# A minibinder against a bacterial four-helix bundle protein

The surface this binder covers is a helical face of a bacterial four-helix bundle protein, where aromatic and aliphatic side chains lie among lysines and arginines. The binder is a 94-residue miniprotein that meets it mainly through its first two helices.

Target: MAKSETIPVQIDAEKLCKHTLIITNNLNNFPKKYRFTLVDRILRITFDIHDDICNANNSYDMAQRVFYIENAIASCRKLKFYVRMCNEVLKPKCSISYWDELISGIEKQLLNWRVSTKKLL

Starting binder: MTEEERKDLKELIKELKKVYLDMKKNPKKYGITEEDFAFQENLFKELFIELKIKEKGLSEEEVREKVKKKYGFDESEELSDEELGVLLIEEFEN

This is the structural model for those sequences.
């Protein structure tokens, strides 16, 4: 039925996409003036994480799979940077701790996945 | 871009610079480990370059040429992204 099975880190990346959309669409957290600067960058990075995880899951070549996993890891670190900056610049009314935890949880899963994938090279 | 959008962008750039300088001085406050410091600093420089280019309404090449002229670089010299970011951050203080 499904071509490849959905894995836990992919579910978490979907959760991150939904959460990020909710937070960045809230004008109390992200005023309209930051949409084409901070919000655009955050959304792009967030969807890149999800897309790279999906591409890794669909890769039959383990070297190519590692490539996508490493891109996703780098994007997680980049997104954490922007989340921390938003916290300092915007002082949002919502807590960013859950957002940061989602990103860190995905990063940890990706690091473990990279190790297991490299064993198959 | 409108005059209001440019004004908002200038304000954002000022706030980002303050955060960047505080991160360098107090990395523990931001949860920055020594291991992550260079990575995060490079990301901030990359962001600041992009925003300064957008603020000035210039191409990246034009911004690079203006920085080279201001700091006395030879026309044949190429600035790395790191050098450009550092100089743009310093320009904002001066």
């Amino acid at each position: 039925m499904a071509k490849s099975e959905t894995i836990p880190v992919q579910i978490d990346a979907e959760k991150l996409c939904k959460h990020t959309l909710i937070i960045t669409n809230n004008l109390n957290n992200f005023p309209k003036k930051y949409r084409f600067t901070l919000v655009d960058r955050i959304l792009r990075i967030t969807f890149d994480i999800h897309d790279d995880i999906c591409n890794a899951n669909n890769s039959y070549d383990m070297a190519q799979r590692v490539f996508y996993i490493e891109n996703a890891i780098a994007s997680c670190r980049k997104l954490k940077f922007y989340v921390r900056m938003c916290n300092e610049v915007l002082k949002p009314k919502c807590s960013i701790s859950y957002w940061d935890e989602l990103i860190s949880g995905i990063e940890k899963q990706l690091l473990n996945w990279r190790v297991s994938t490299k064993k198959l090279l | 871009m409108t005059e209001e959008e440019r004004k908002d962008l200038k304000e954002l750039i000022k706030e980002l610079k303050k955060v960047y300088l505080d991160m360098k001085k107090n990395p523990k406050k931001y949860g920055i480990t020594e291991e992550d410091f260079a990575f995060q600093e490079n990301l901030f420089k990359e962001l600041f370059i992009e925003l300064k280019i957008k603020e000035k309404g210039l191409s990246e090449e034009e911004v690079r040429e203006k920085v080279k002229k201001k700091y006395g670089f030879d026309e044949s010299e190429e600035l790395s992204d790191e050098e450009l970011g550092v100089l743009l951050i310093e320009e904002f203080e001066n």

All structures and binding effects here are computed rather than measured, and may be mistaken. Each design is built on and compared with the reference, the best design up to that point.

## Design 1

Introduced into this binder, leucine 47 to alanine is a predicted setback for binding. Leu47, on helix 2, rests against the target's Arg41 and Tyr82. With alanine no reliable complex emerges, perhaps because a methyl group cannot fill that space.

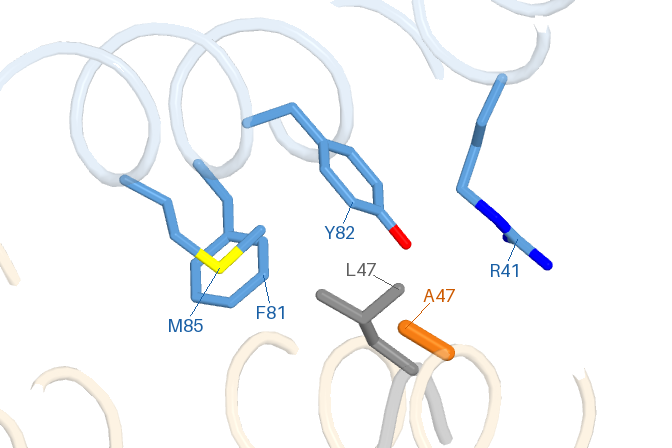
Leucine 47 to alanine near the target's Arg41, Phe81, Tyr82 and Met85, with the old side chain gray, the new one orange and target residues blue. Dashes in these pictures mark polar contacts in a single prediction; the discussion ignores those that don't recur across predictions.

## Design 2

Changing isoleucine 13 to leucine greatly strengthens predicted binding, and this becomes the reference. Neither side chain, on helix 1, keeps hold of the target, but binder Asp36 now meets target Phe81, and binder Leu43 meets target Met85. The effect is presumably indirect, perhaps through how the binder's helices settle together.

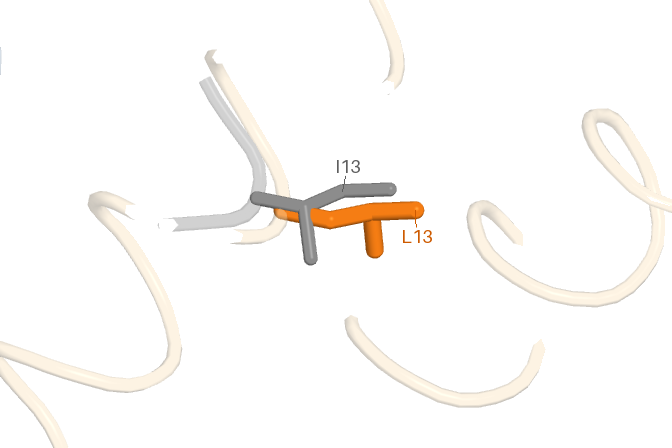
Isoleucine 13 to leucine, with no target residue close enough to draw.

## Design 3

With phenylalanine 39 to alanine, computed affinity falls sharply. The helix 2 ring lies across the target's Arg77, Lys78 and Phe81, whereas alanine holds none of them. The binder shifts, and its Asp36 loses both target Phe81 and a salt bridge to target Arg84. The ring seems to anchor this helix.

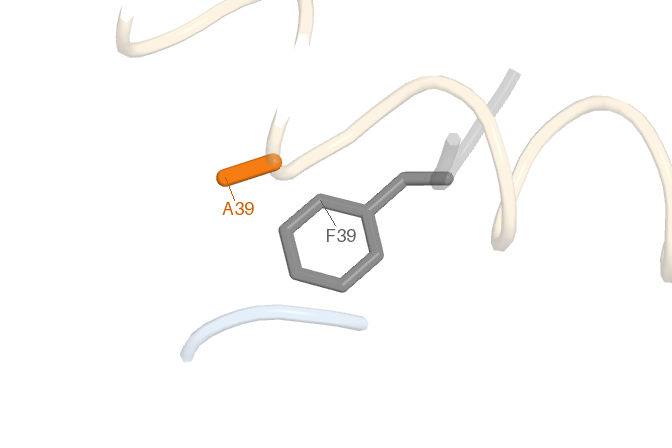
Phenylalanine 39 to alanine, the old binder laid onto the new pose, with no target residue close enough to draw.

## Design 4

Replacing leucine 16 with tyrosine badly undermines the modelled interaction. Leu16, on helix 1, touches the target's Met85. The tyrosine variant cannot be placed with confidence, possibly because the larger ring crowds this spot.

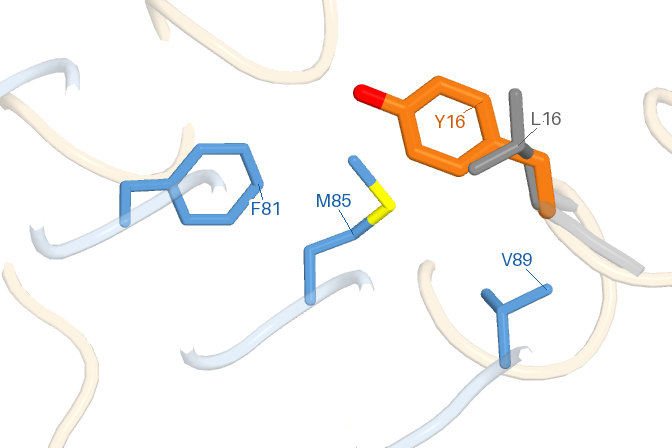
Leucine 16 to tyrosine, laid onto the earlier pose, near the target's Phe81, Met85 and Val89.

## Design 5

Together, leucine 9 to isoleucine and leucine 12 to lysine are a predicted setback. On helix 1, Leu9 only grazes target Thr37, and isoleucine loses that touch. Leu12 nestles against the target's Tyr34, Thr37 and Leu38, while lysine meets target Val89 in a different binding arrangement. A positive charge may suit this patch poorly, though the replacements cannot be separated.

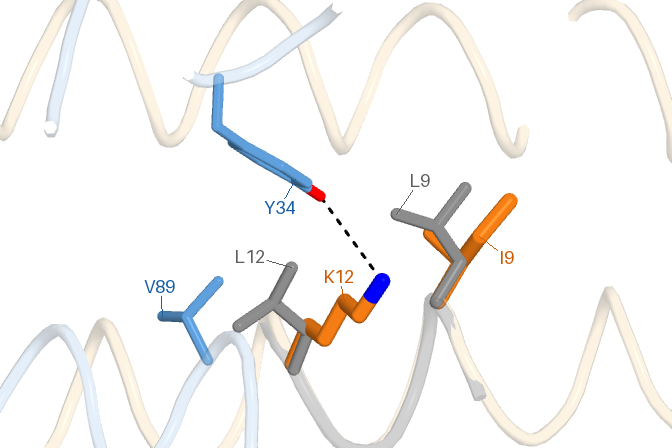
Leucine 12 to lysine and leucine 9 to isoleucine, the old binder laid onto the new pose, with the target's Tyr34 and Val89.

## Design 6

Aspartate 8 to arginine with glutamate 50 to glutamine greatly weakens predicted binding. In the reference, Asp8 lies against target Lys33, and Glu50 forms a salt bridge with target Arg41. The variant finds no convincing placement, plausibly because both basic residues lose an acidic partner.

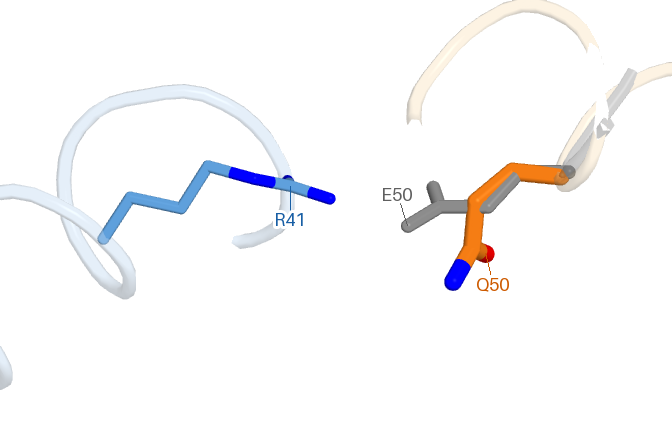
Glutamate 50 to glutamine, laid onto the earlier pose, beside the target's Arg41.

## Design 7

When leucine 9 to isoleucine is paired with leucine 12 to alanine, expected affinity drops steeply. Both new side chains touch target Thr37, but position 12 gives up the target's Tyr34 and Leu38. Alanine is probably too short, although Ile9 could share responsibility.

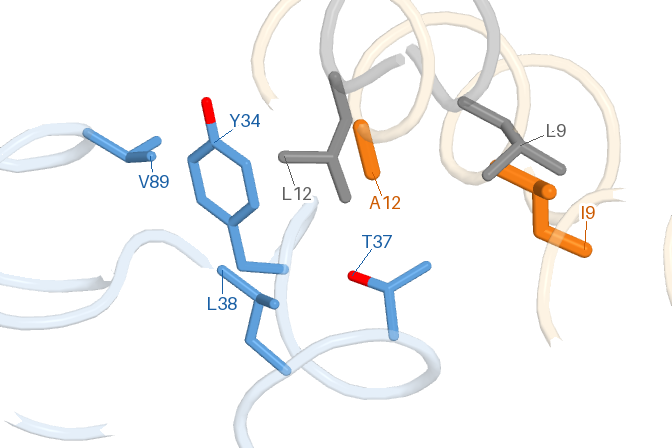
Leucine 12 to alanine and leucine 9 to isoleucine near the target's Tyr34, Thr37, Leu38 and Val89.

## Design 8

Leucine 12 to glutamine and phenylalanine 39 to tryptophan together reinforce the modelled interaction, giving a new reference. Gln12 leaves target Leu38 but stays against Tyr34 and Thr37, adding hydrogen bonds to Thr37 and the backbone of target Lys33. Trp39 spreads a broader ring over the target's Arg77, Lys78 and Phe81, and binder Ile32 now reaches Phe81 too. Either replacement could account for the gain.

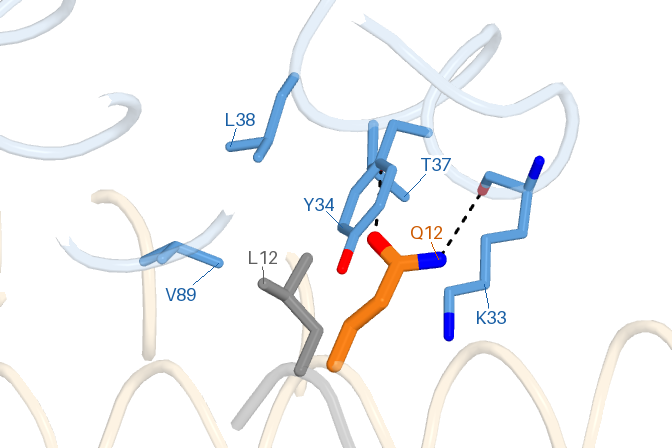
Leucine 12 to glutamine among the target's Lys33, Tyr34, Thr37, Leu38 and Val89.

## Design 9

In this binder, aspartate 8 to glutamine is a major predicted setback. Both side chains touch target Lys33, so the contacts alone do not explain it. Losing a negative charge beside the lysine is a plausible cause.

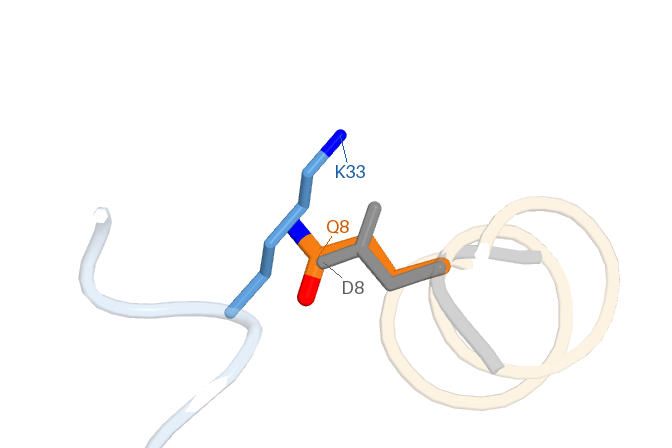
Aspartate 8 to glutamine beside the target's Lys33.

## Design 10

Shortening glutamine 40 to asparagine weakens computed binding. This helix 2 position still touches target Phe81. Binder Leu16 regains target Met85, but binder Leu43 loses it and binder Ile32 leaves Phe81. The shorter amide may support this hydrophobic cluster less well.

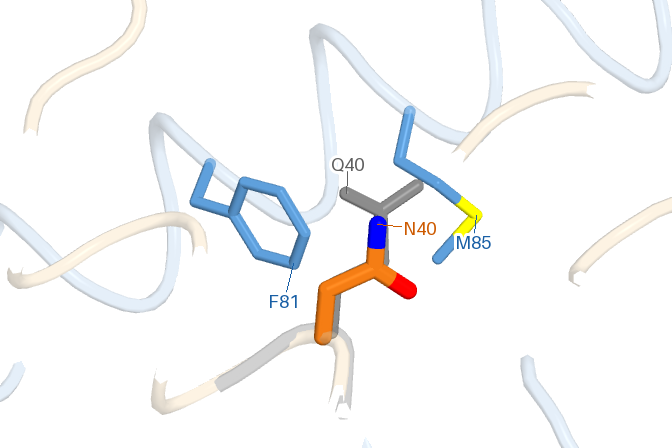
Glutamine 40 to asparagine near the target's Phe81 and Met85.

## Design 11

With aspartate 8 to glutamate, glutamine 12 to leucine and tryptophan 39 to glutamate, predicted affinity falls a long way. Glu8 still touches target Lys33, and Leu12 trades the hydrogen bonds for target Leu38. Glu39 keeps only target Arg77, the binder shifts, and its Asp36 loses the target's Phe81 and Arg84. The resemblance to design 3 points to the missing ring, without isolating it.

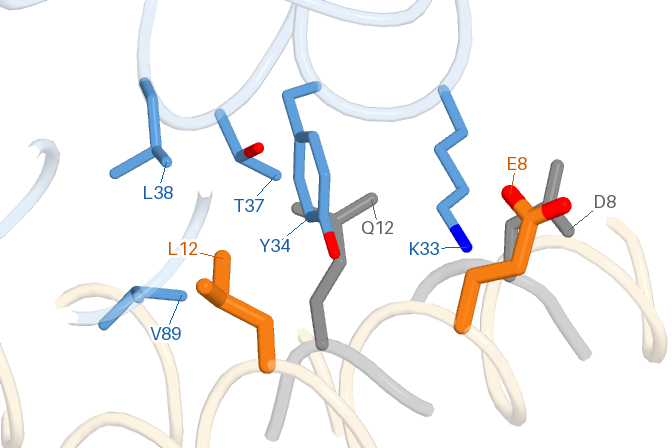
Glutamine 12 to leucine and aspartate 8 to glutamate near the target's Lys33, Tyr34, Thr37 and Leu38.

## Design 12

Exchanging glutamate 11 for arginine severely undermines the predicted interaction. Glu11, on helix 1, has no lasting target contact. The binder now sits differently, its arginine hydrogen-bonding to the backbone of the target's Glu88 and Val89 while pressing against target Lys91. That meeting of like charges may contribute to the loss.

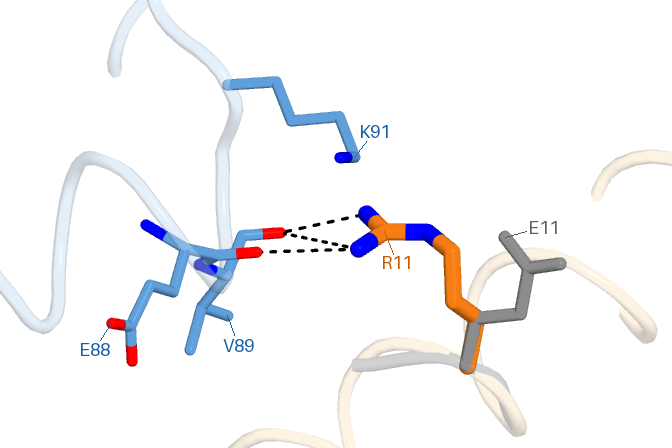
Glutamate 11 to arginine, the old binder laid onto the new pose, with the target's Glu88, Val89 and Lys91.

## Design 13

Introduced here, glutamine 40 to phenylalanine is a predicted improvement, and is carried forward. The ring keeps target Phe81 and takes over target Met85 from binder Leu43. A large nonpolar side chain probably matches these neighbours better than either amide does.

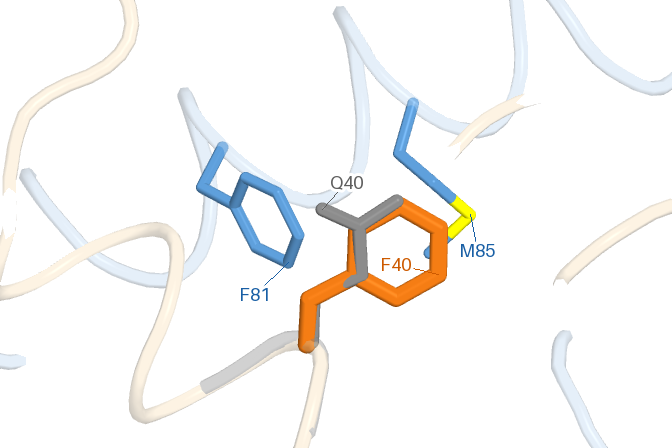
Glutamine 40 to phenylalanine against the target's Phe81 and Met85.

## Design 14

Isoleucine 32 to methionine with lysine 70 to histidine greatly weakens modelled binding. Ile32 touches target Phe81 from a loop, while Lys70, on helix 3, has no persistent target contact. No trustworthy complex results, so the contacts cannot say which replacement matters.

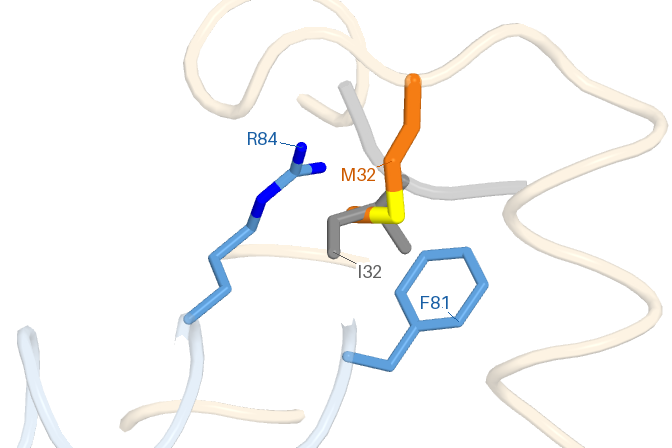
Isoleucine 32 to methionine near the target's Phe81 and Arg84.

## Design 15

With arginine 6 to lysine, isoleucine 32 to methionine and glutamate 93 to aspartate, expected affinity falls sharply. Positions 6 and 93 engage the target neither before nor after. Met32 leaves target Phe81 and merely brushes target Arg84. Binder Asp36 loses its salt bridge to Arg84, and binder Trp39 slips off target Lys78, suggesting a loosening of this whole region.

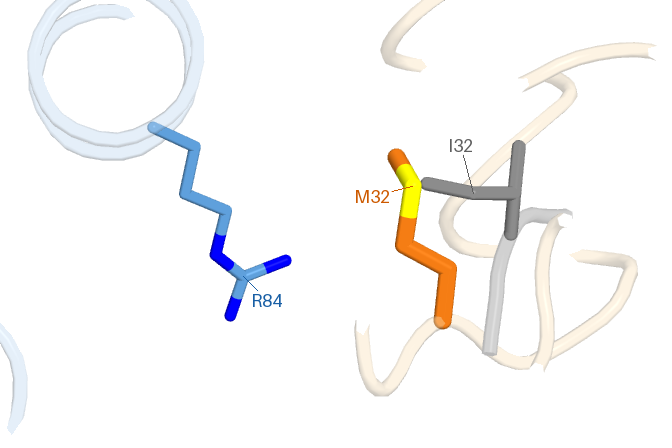
Isoleucine 32 to methionine, the old binder laid onto the new pose, beside the target's Arg84.

## Design 16

Isoleucine 32 to methionine, lysine 54 to alanine and aspartate 81 to asparagine together reinforce the predicted interaction, and all are kept. Here Met32 stays on target Phe81, and binder Tyr30 gains a backbone hydrogen bond to target Arg84, though binder Glu15 loses its bond to target Tyr34. Binder positions 54 and 81 make no stable target contact either way. Since Met32 also appears in designs 14 and 15, the accompanying replacements seem to matter, for reasons the contacts leave unclear.

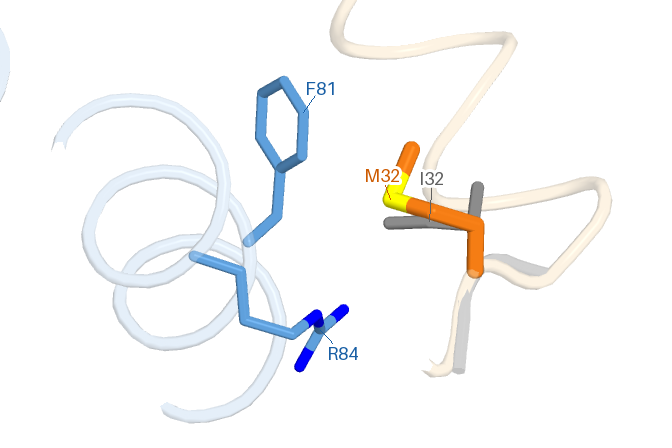
Isoleucine 32 to methionine beside the target's Phe81 and Arg84.

## What this target wants

Design 16 is the best overall, predicted to bind far better than the start through a confidently modelled interface. It carries Gln12, Leu13, Met32, Trp39, Phe40, Ala54 and Asn81.

Final binder: MTEEERKDLKEQLKELKKVYLDMKKNPKKYGMTEEDFAWFENLFKELFIELKIAEKGLSEEEVREKVKKKYGFDESEELSNEELGVLLIEEFEN

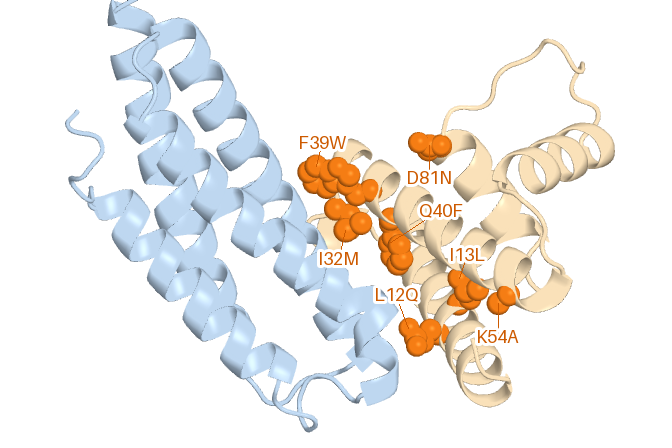
The final complex, target pale blue and binder pale orange, with side chains that differ from the start as orange spheres.

The predictions favor a nonpolar cluster around the target's Phe81: an aromatic ring at binder position 39 that also covers target Arg77 and Lys78, phenylalanine at 40 reaching target Met85, and an aliphatic side chain at 32. They favor leucine over alanine at 47, which ends up against target Thr37, and leucine at 13, away from the interface. At 12, glutamine offers both packing and hydrogen bonds around target Thr37, though its benefit is seen only alongside Trp39.

Acidic binder residues face the basic rim: Asp8 at target Lys33, Asp36 at target Arg84, and Glu46 and Glu50 at target Arg41. The predictions argue against neutralizing position 8, removing the ring at 39, or placing tyrosine at 16, asparagine at 40 or arginine at 11. Lysine or alanine at 12 and arginine at 8 also look unfavorable, but are seen only with other replacements.